# Fitting a minibinder to the helical surface of YjcF

The surface in question on YjcF, a putative N-acetyltransferase from Bacillaceae, is mostly helical, with loops and a short stretch of strand alongside. It mixes charged side chains with nonpolar valine, leucine and phenylalanine.

Target sequence: MTIETIVAKTDEQIQDALKVRTEVFVVEQQISKDLEFDGLDNECFHFVAYDGEQPIAAGRLREIDSNGKVQRICVRKDYRGKQIGNDIMHLIHKTAKENGIHQLVLHAQESAIPFYEKLGYHISSEIFYEAGIPHAEMKITLI

The starting 70-residue minibinder: QSSNFRFLKTMLKNYAGYTDEDMAEIEKDYEDIKKDKNQKEAWKKFFEKYMGMVLTDEQAELLAEVFAKQ

The predicted pose of the binder on its target:
């Protein structure tokens, strides 16, 4: 099994990222479309991982001034626990640095906090609810 | 097109418990949706039938966009 993780450059690759997000956030997690699709996708870097032709993971990075907001990190159920999320995050960090972004922020679902902590993120808020799910803000400074 | 159905098959197997033996009927319904002039309603019926989901209009439009494109 050879997993390829890329920065999405074509409309087809962006659609593939959206397909994975739809499955994970809308079908699996039952998050409303209004919360998942906020009209900001055209302002973001998109990331997608492939197993052959099949998209299996996605993420997005939105530049805000000189900072970056990491959002929509998801992996299809069958591909979890295989470090594919790490691969997505590493490519996000590389892309951020290449674009002069050295401060990243994200809203982690509570269950994902340990994952981001292992990547060097630190909790920077109290728990809050987003889409009915408990989250914390987490931040990292990229070197 | 067939890549989109392959994606959908995996989703149905993971979340609705269908098997490979079920897929001929499901694929026929998928192909009929792609020909349907009312994509939104066709996707609503499909996901209600095979996933037990009641889709909002916005969810159905999204599914039409990401799964029925040529």

Every structure here, and every verdict on whether an edit helps, harms or spares binding, is computed rather than measured. Each variant is built on the baseline, the best design so far, and compared with it. The starting design cannot be placed reliably on the target, so its residues have no known contacts.

## Helices 1 and 4 and the loop before helix 4

What does Leu63Val, a shorter side chain in binder helix 4, do?

Prediction: The variant ranks lower. Its placement is still uncertain, so contacts offer no explanation.

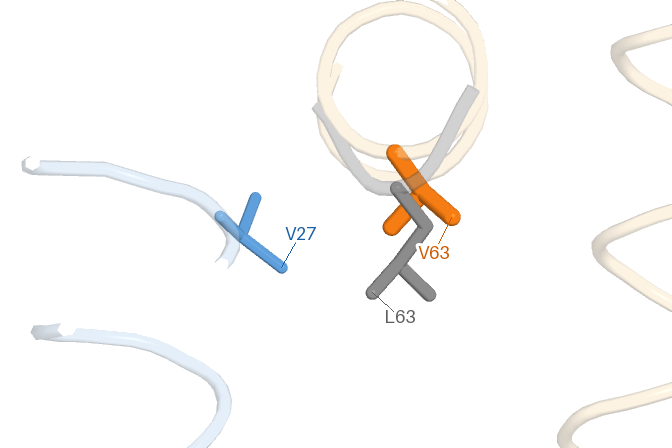
Leu63Val near target Val27, with the old binder laid onto the new pose, the old side chain gray, the new one orange and the target blue. Each close-up shows one of several predicted models, with close polar atoms joined by dashes; the description keeps to bonds found in a majority of the models.

What about Asn14Arg and Tyr15Phe in helix 1, together with Glu58Asp in helix 4?

Prediction: The ranking is about level, and the baseline stays. A pose does emerge: Arg14 forms a salt bridge with target Asp78, Phe15 lies against target Glu23 and Glu28, and Asp58 meets target Lys33. Plausible contacts need not mean a better design.

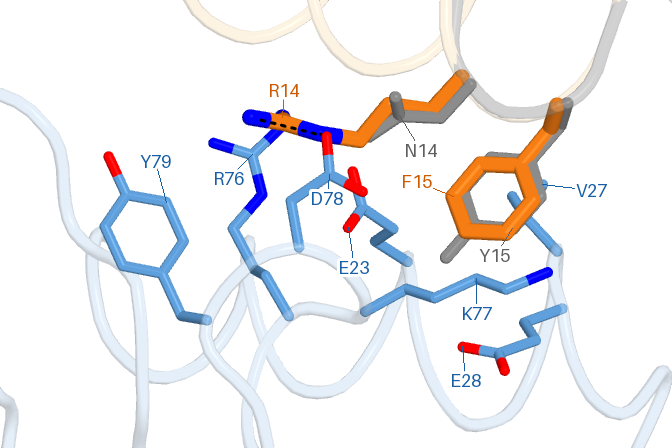
Tyr15Phe and Asn14Arg near target Glu23, Glu28, Lys77 and Asp78.

How does the loop edit Met53Gln fare alongside Leu63Tyr and Phe67Leu in helix 4?

Prediction: It ranks lower, with no dependable pose and no way to single out one edit.

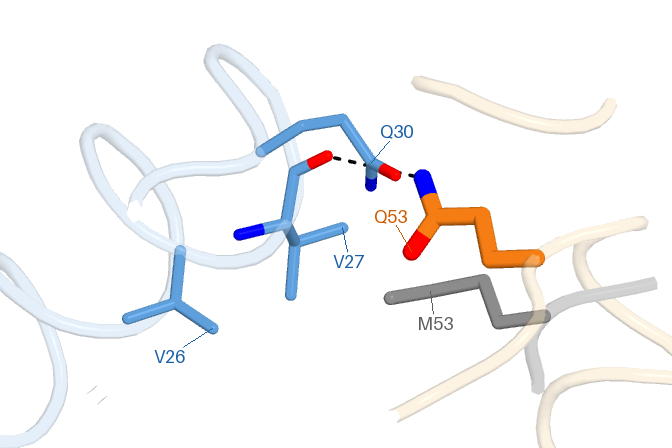
Met53Gln near target Val26, Val27 and Gln30.

Does Thr10Ser, which removes a methyl group in helix 1 but keeps the hydroxyl, matter?

Prediction: The ranking hardly moves, and the binder's placement remains unresolved.

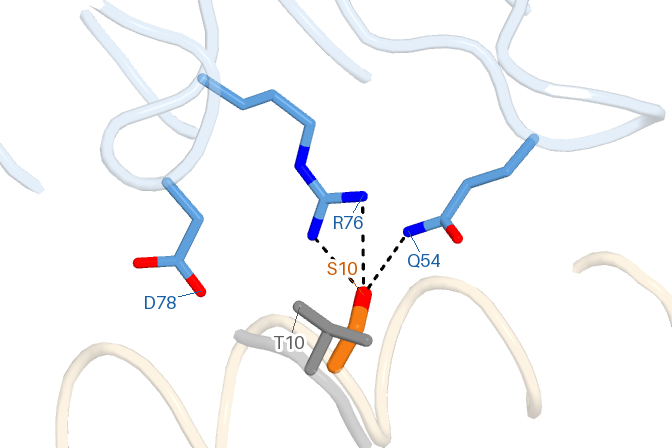
Thr10Ser near target Gln54, Arg76 and Asp78.

What happens when Phe7Ala removes an aromatic ring from helix 1?

Prediction: The design ranks lower. Lost nonpolar packing may be the cause, though there is no reliable pose to confirm it.

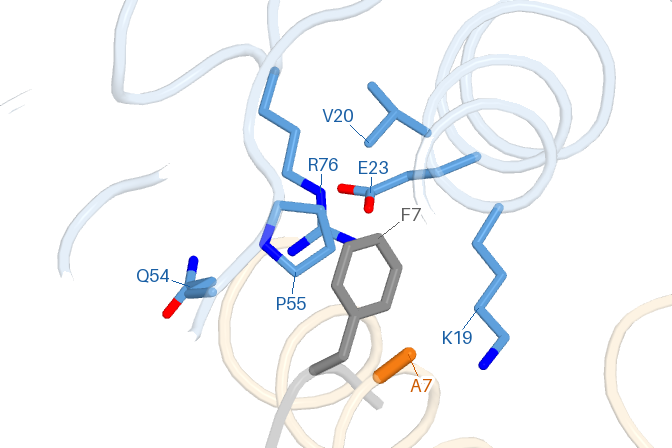
Phe7Ala among target Lys19, Val20, Glu23, Pro55 and Arg76.

And if the edit is Phe7Val, joined by Tyr15Phe and Glu58Leu?

Prediction: This also ranks lower, again without a settled pose. Both smaller side chains at position 7 accompany a drop, but here the other edits could contribute.

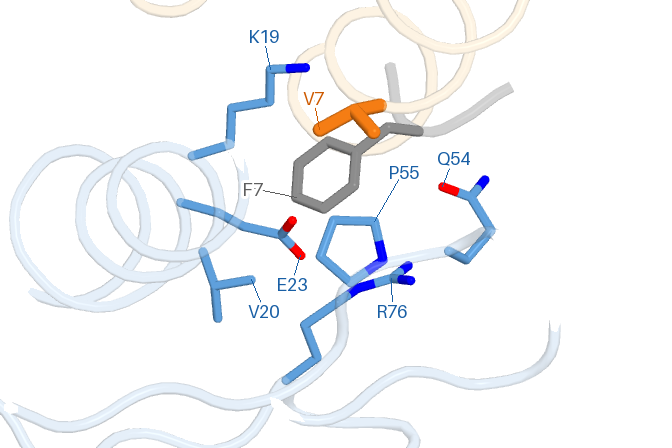
Phe7Val among target Lys19, Val20, Glu23, Pro55 and Arg76.

What does Glu58Asp, a shorter acid in helix 4, do alone?

Prediction: It roughly ties with the baseline and is not kept. Asp58 rests against target Lys33 but also sits near the negative target Asp34, so attraction and repulsion may offset each other.

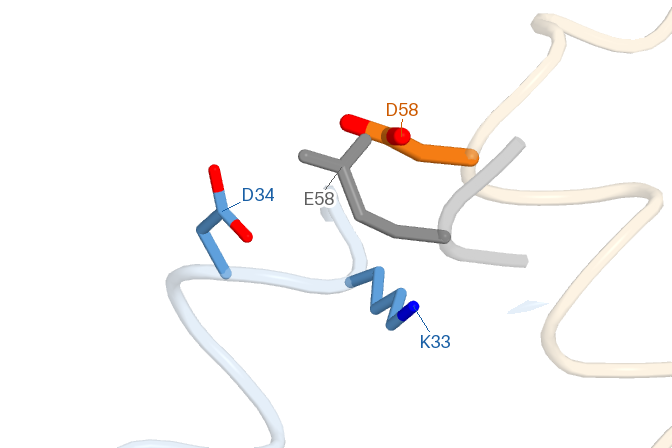
Glu58Asp beside target Lys33 and Asp34.

## The loop after helix 1, and helix 2

What follows when Tyr18Lys trades a ring in this loop for a flexible, positive side chain?

Prediction: The variant ranks far higher, and Tyr18Lys enters the baseline. The binder now has a defined pose, yet Lys18 makes no lasting contact with the target. The benefit may be indirect, perhaps through the loop's shape or the binder's charge.

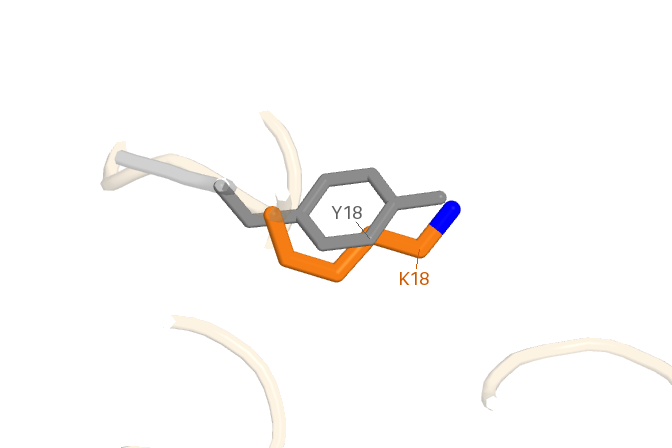
Tyr18Lys, with no target residue close enough to draw.

Binder Met23, in helix 2, has no stable target contact. Does Met23Ile change anything?

Prediction: The ranking is essentially unchanged, so methionine stays. Ile23 also finds no target partner, although elsewhere binder Glu58 comes to touch target Lys33.

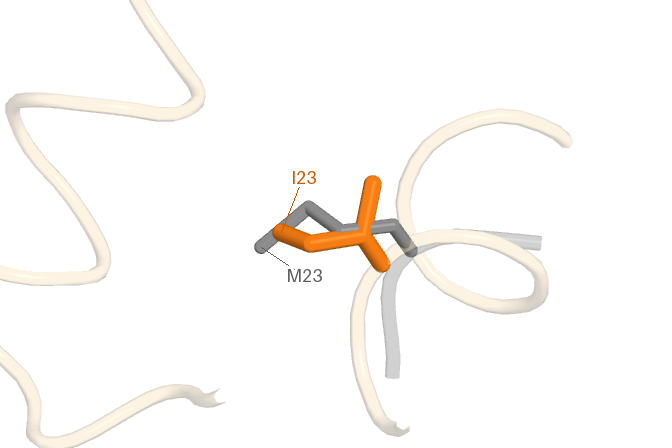
Met23Ile, with no target residue within drawing range.

## Along helix 4

Binder Phe67 lies against target Lys19. How does the larger ring of Phe67Trp fare?

Prediction: It ranks far lower. Trp67 still meets Lys19, and binder Met53 even gains contact with target Val27, so the contacts do not explain the drop. The extra bulk may fit poorly.

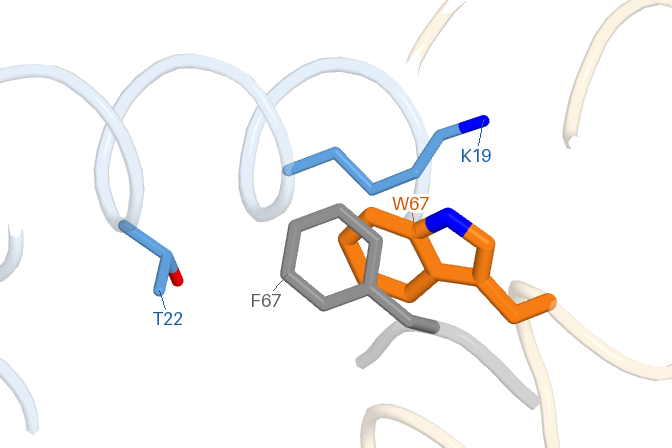
Phe67Trp near target Lys19 and Thr22.

Binder Leu62 touches target Lys33 and Phe37. What if Leu62Ile moves its branch point?

Prediction: The two designs rank about equally, and the baseline is unchanged. Ile62 keeps Phe37 but loses Lys33, suggesting that either isomer can cover the aromatic ring.

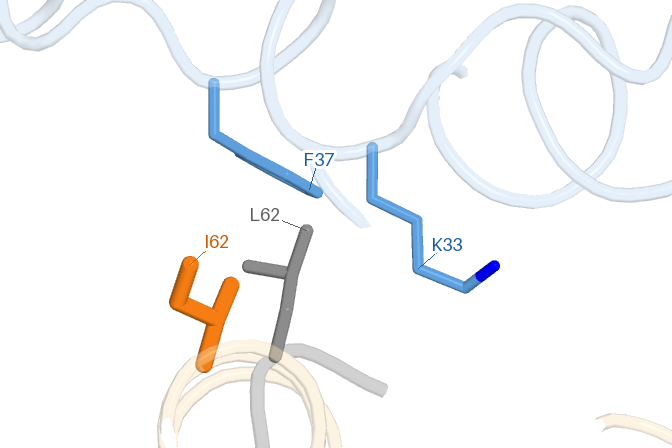
Leu62Ile beside target Lys33 and Phe37.

Binder Ala60 makes no consistent target contact. What comes of enlarging it with Ala60Leu?

Prediction: A far higher ranking makes this the baseline, with Tyr18Lys retained. Leu60 has no steady target partner either, but binder Leu55, Glu58 and Gln59 now settle against target Val27, Lys33 and Val26, respectively. Leucine may improve packing within the binder and so position its neighbors better.

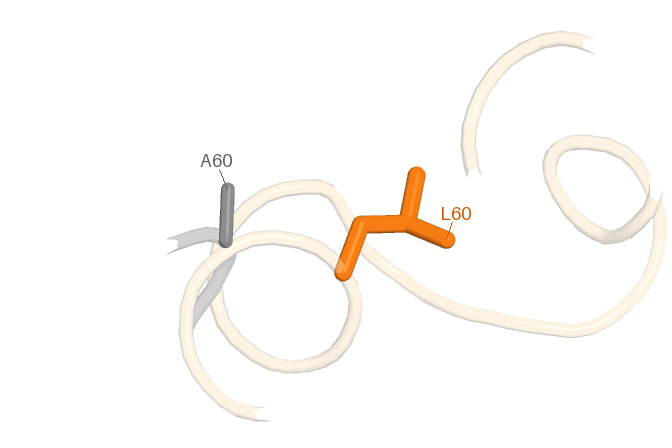
Ala60Leu, with no target residue near enough to show.

## Polar contacts and nearby packing on helices 1 and 4

Binder Asn4 hydrogen-bonds to target Lys19. Binder Leu62 now touches target Thr22, Val26, Lys33 and Phe37, and binder Glu65 forms a salt bridge with that same Lys33. What do Asn4Glu, Leu62Ile and Glu65Val do together?

Prediction: The variant ranks higher, and all three edits join the baseline. Glu4 forms a salt bridge with Lys19, Ile62 keeps all its partners but Thr22, and Val65 has no steady target contact. Binder Tyr15 and Val66 gain contact with target Lys77 and Leu18, respectively. The binder's backbone gains a hydrogen bond from Phe67 to target Gln15 and loses one from Phe7 to target Gln54. The new charge pair may help, but the gain cannot be assigned to one edit.

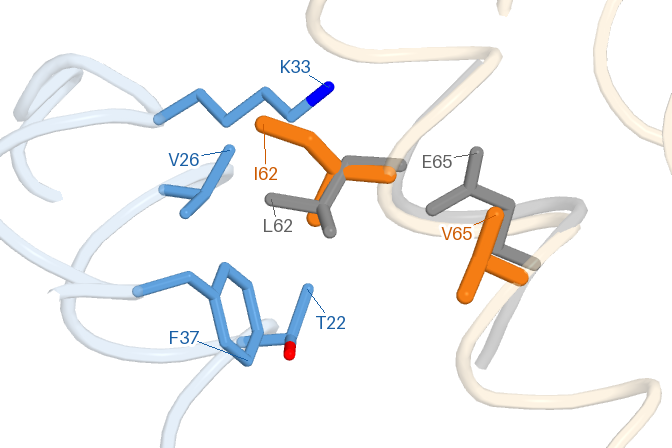
Leu62Ile and Glu65Val near target Thr22, Val26, Lys33 and Phe37.

Binder Ser3 hydrogen-bonds to target Gln54 and the backbone of target Glu53. Binder Lys44, in helix 3, has no regular target partner, while Ile62 covers target Val26, Lys33 and Phe37. How do Ser3Pro, Lys44Arg and Ile62Phe fare?

Prediction: Together they rank far lower. Pro3 lacks serine's side-chain hydrogen bonds, Arg44 finds no partner, and Phe62 loses Val26. Binder Glu4 loses its salt bridge, Leu55 leaves target Val27, Gln59 shifts from target Val26 to Lys33, and Phe67 picks up target Thr22. The proline or the larger ring may nudge the binder out of position.

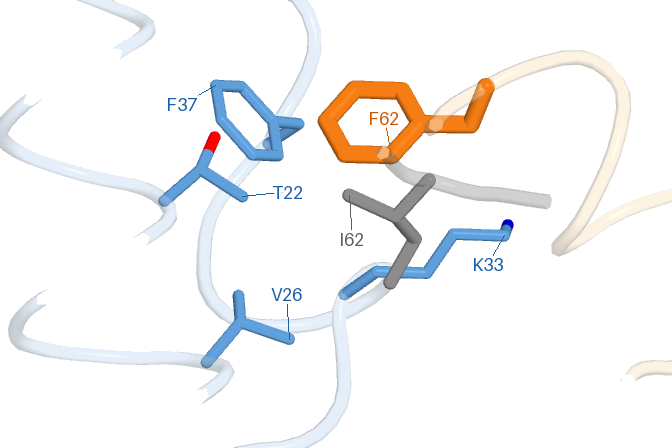
Ile62Phe near target Thr22, Val26, Lys33 and Phe37.

Binder Glu58 touches target Lys33 and sits close to the like-charged target Asp34. What does reversing its charge with Glu58Lys do?

Prediction: The result ranks far lower. Lys58 only grazes Asp34. Binder Gln59 gains contact with Lys33, but the Glu4 salt bridge disappears, as does the packing of binder Ser3 on target Glu53 and binder Leu55 on target Val27. Suiting the positive Lys33 probably matters more than escaping Asp34.

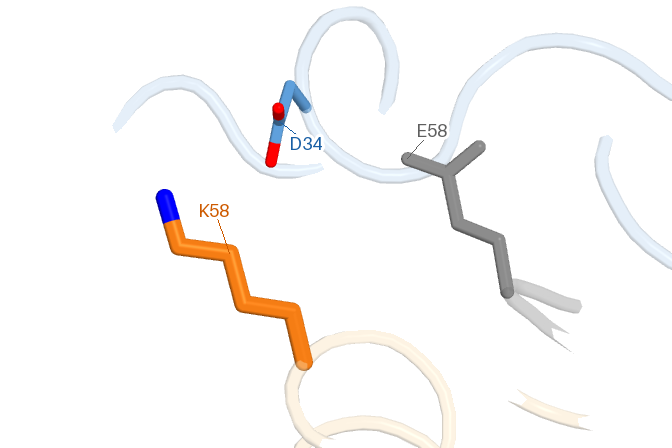
Glu58Lys near target Asp34, with the old binder laid onto the new pose.

Binder Asn14 touches target Lys77 and hydrogen-bonds to target Asp78. Binder Leu55 rests on target Val27, and binder Gln59 meets target Val26 while hydrogen-bonding to target Gln30. What about Asn14Gln, Leu55Glu and Gln59Glu?

Prediction: This combination ranks far lower. Gln14 keeps the Asp78 bond, but both it and binder Tyr15 lose Lys77. Glu55 merely brushes target Val26, Val27 and Gln30, while Glu59 keeps Val26 but drops the Gln30 bond. Placing acids against nonpolar valines is a plausible cost, though no edit is tested alone.

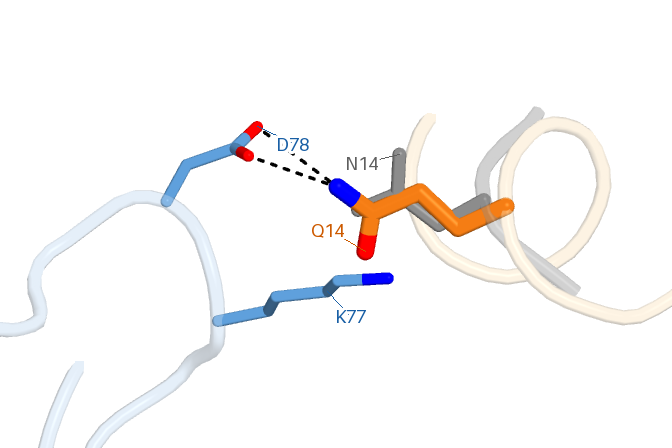
Asn14Gln beside target Lys77 and Asp78.

## The whole interface

The best design carries Asn4Glu, Tyr18Lys, Ala60Leu, Leu62Ile and Glu65Val. It ranks far higher than the start, and its interface is predicted with confidence.

Final sequence: QSSEFRFLKTMLKNYAGKTDEDMAEIEKDYEDIKKDKNQKEAWKKFFEKYMGMVLTDEQLEILAVVFAKQ

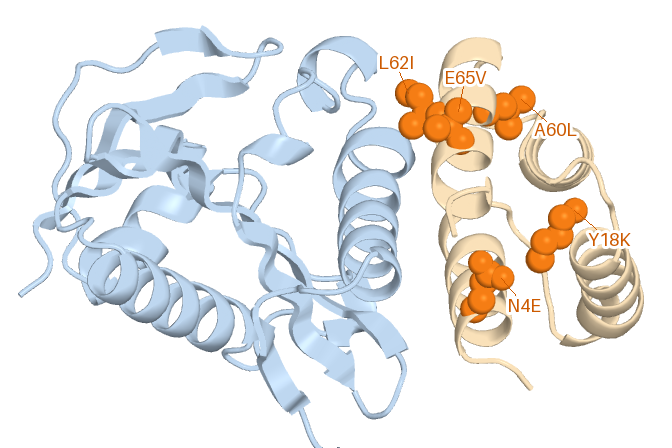
The final complex, with the target pale blue, the binder pale orange and side chains that differ from the start as orange spheres.

On binder helix 1, the predictions favor aromatic rings flanked by polar groups. Phe7 nestles among target Lys19, Val20, Glu23, Pro55 and Arg76, while Tyr15 lies against target Glu23, Val27 and Lys77 and hydrogen-bonds to target Glu28. Small hydrogen-bonding side chains, Ser3 and Asn14, meet target Gln54 and Asp78, and the acidic Glu4 pairs with target Lys19.

Around helix 4, they favor medium-sized nonpolar side chains: Leu55 and Leu63 on target Val27, and Ile62 and Val66 on target Phe37. Binder Phe67 rests on target Lys19, the neutral Gln59 bonds to target Gln30, and an acid at position 58 sits by target Lys33. The largest gains come from binder Lys18 and Leu60, which have no steady target contact and may support the interface indirectly.

The predictions argue against alanine at binder position 7, valine at 63, tryptophan at 67 and lysine at 58. Proline at 3, phenylalanine at 62 and acids at 55 and 59 also look unfavorable, though that evidence comes only from combined edits.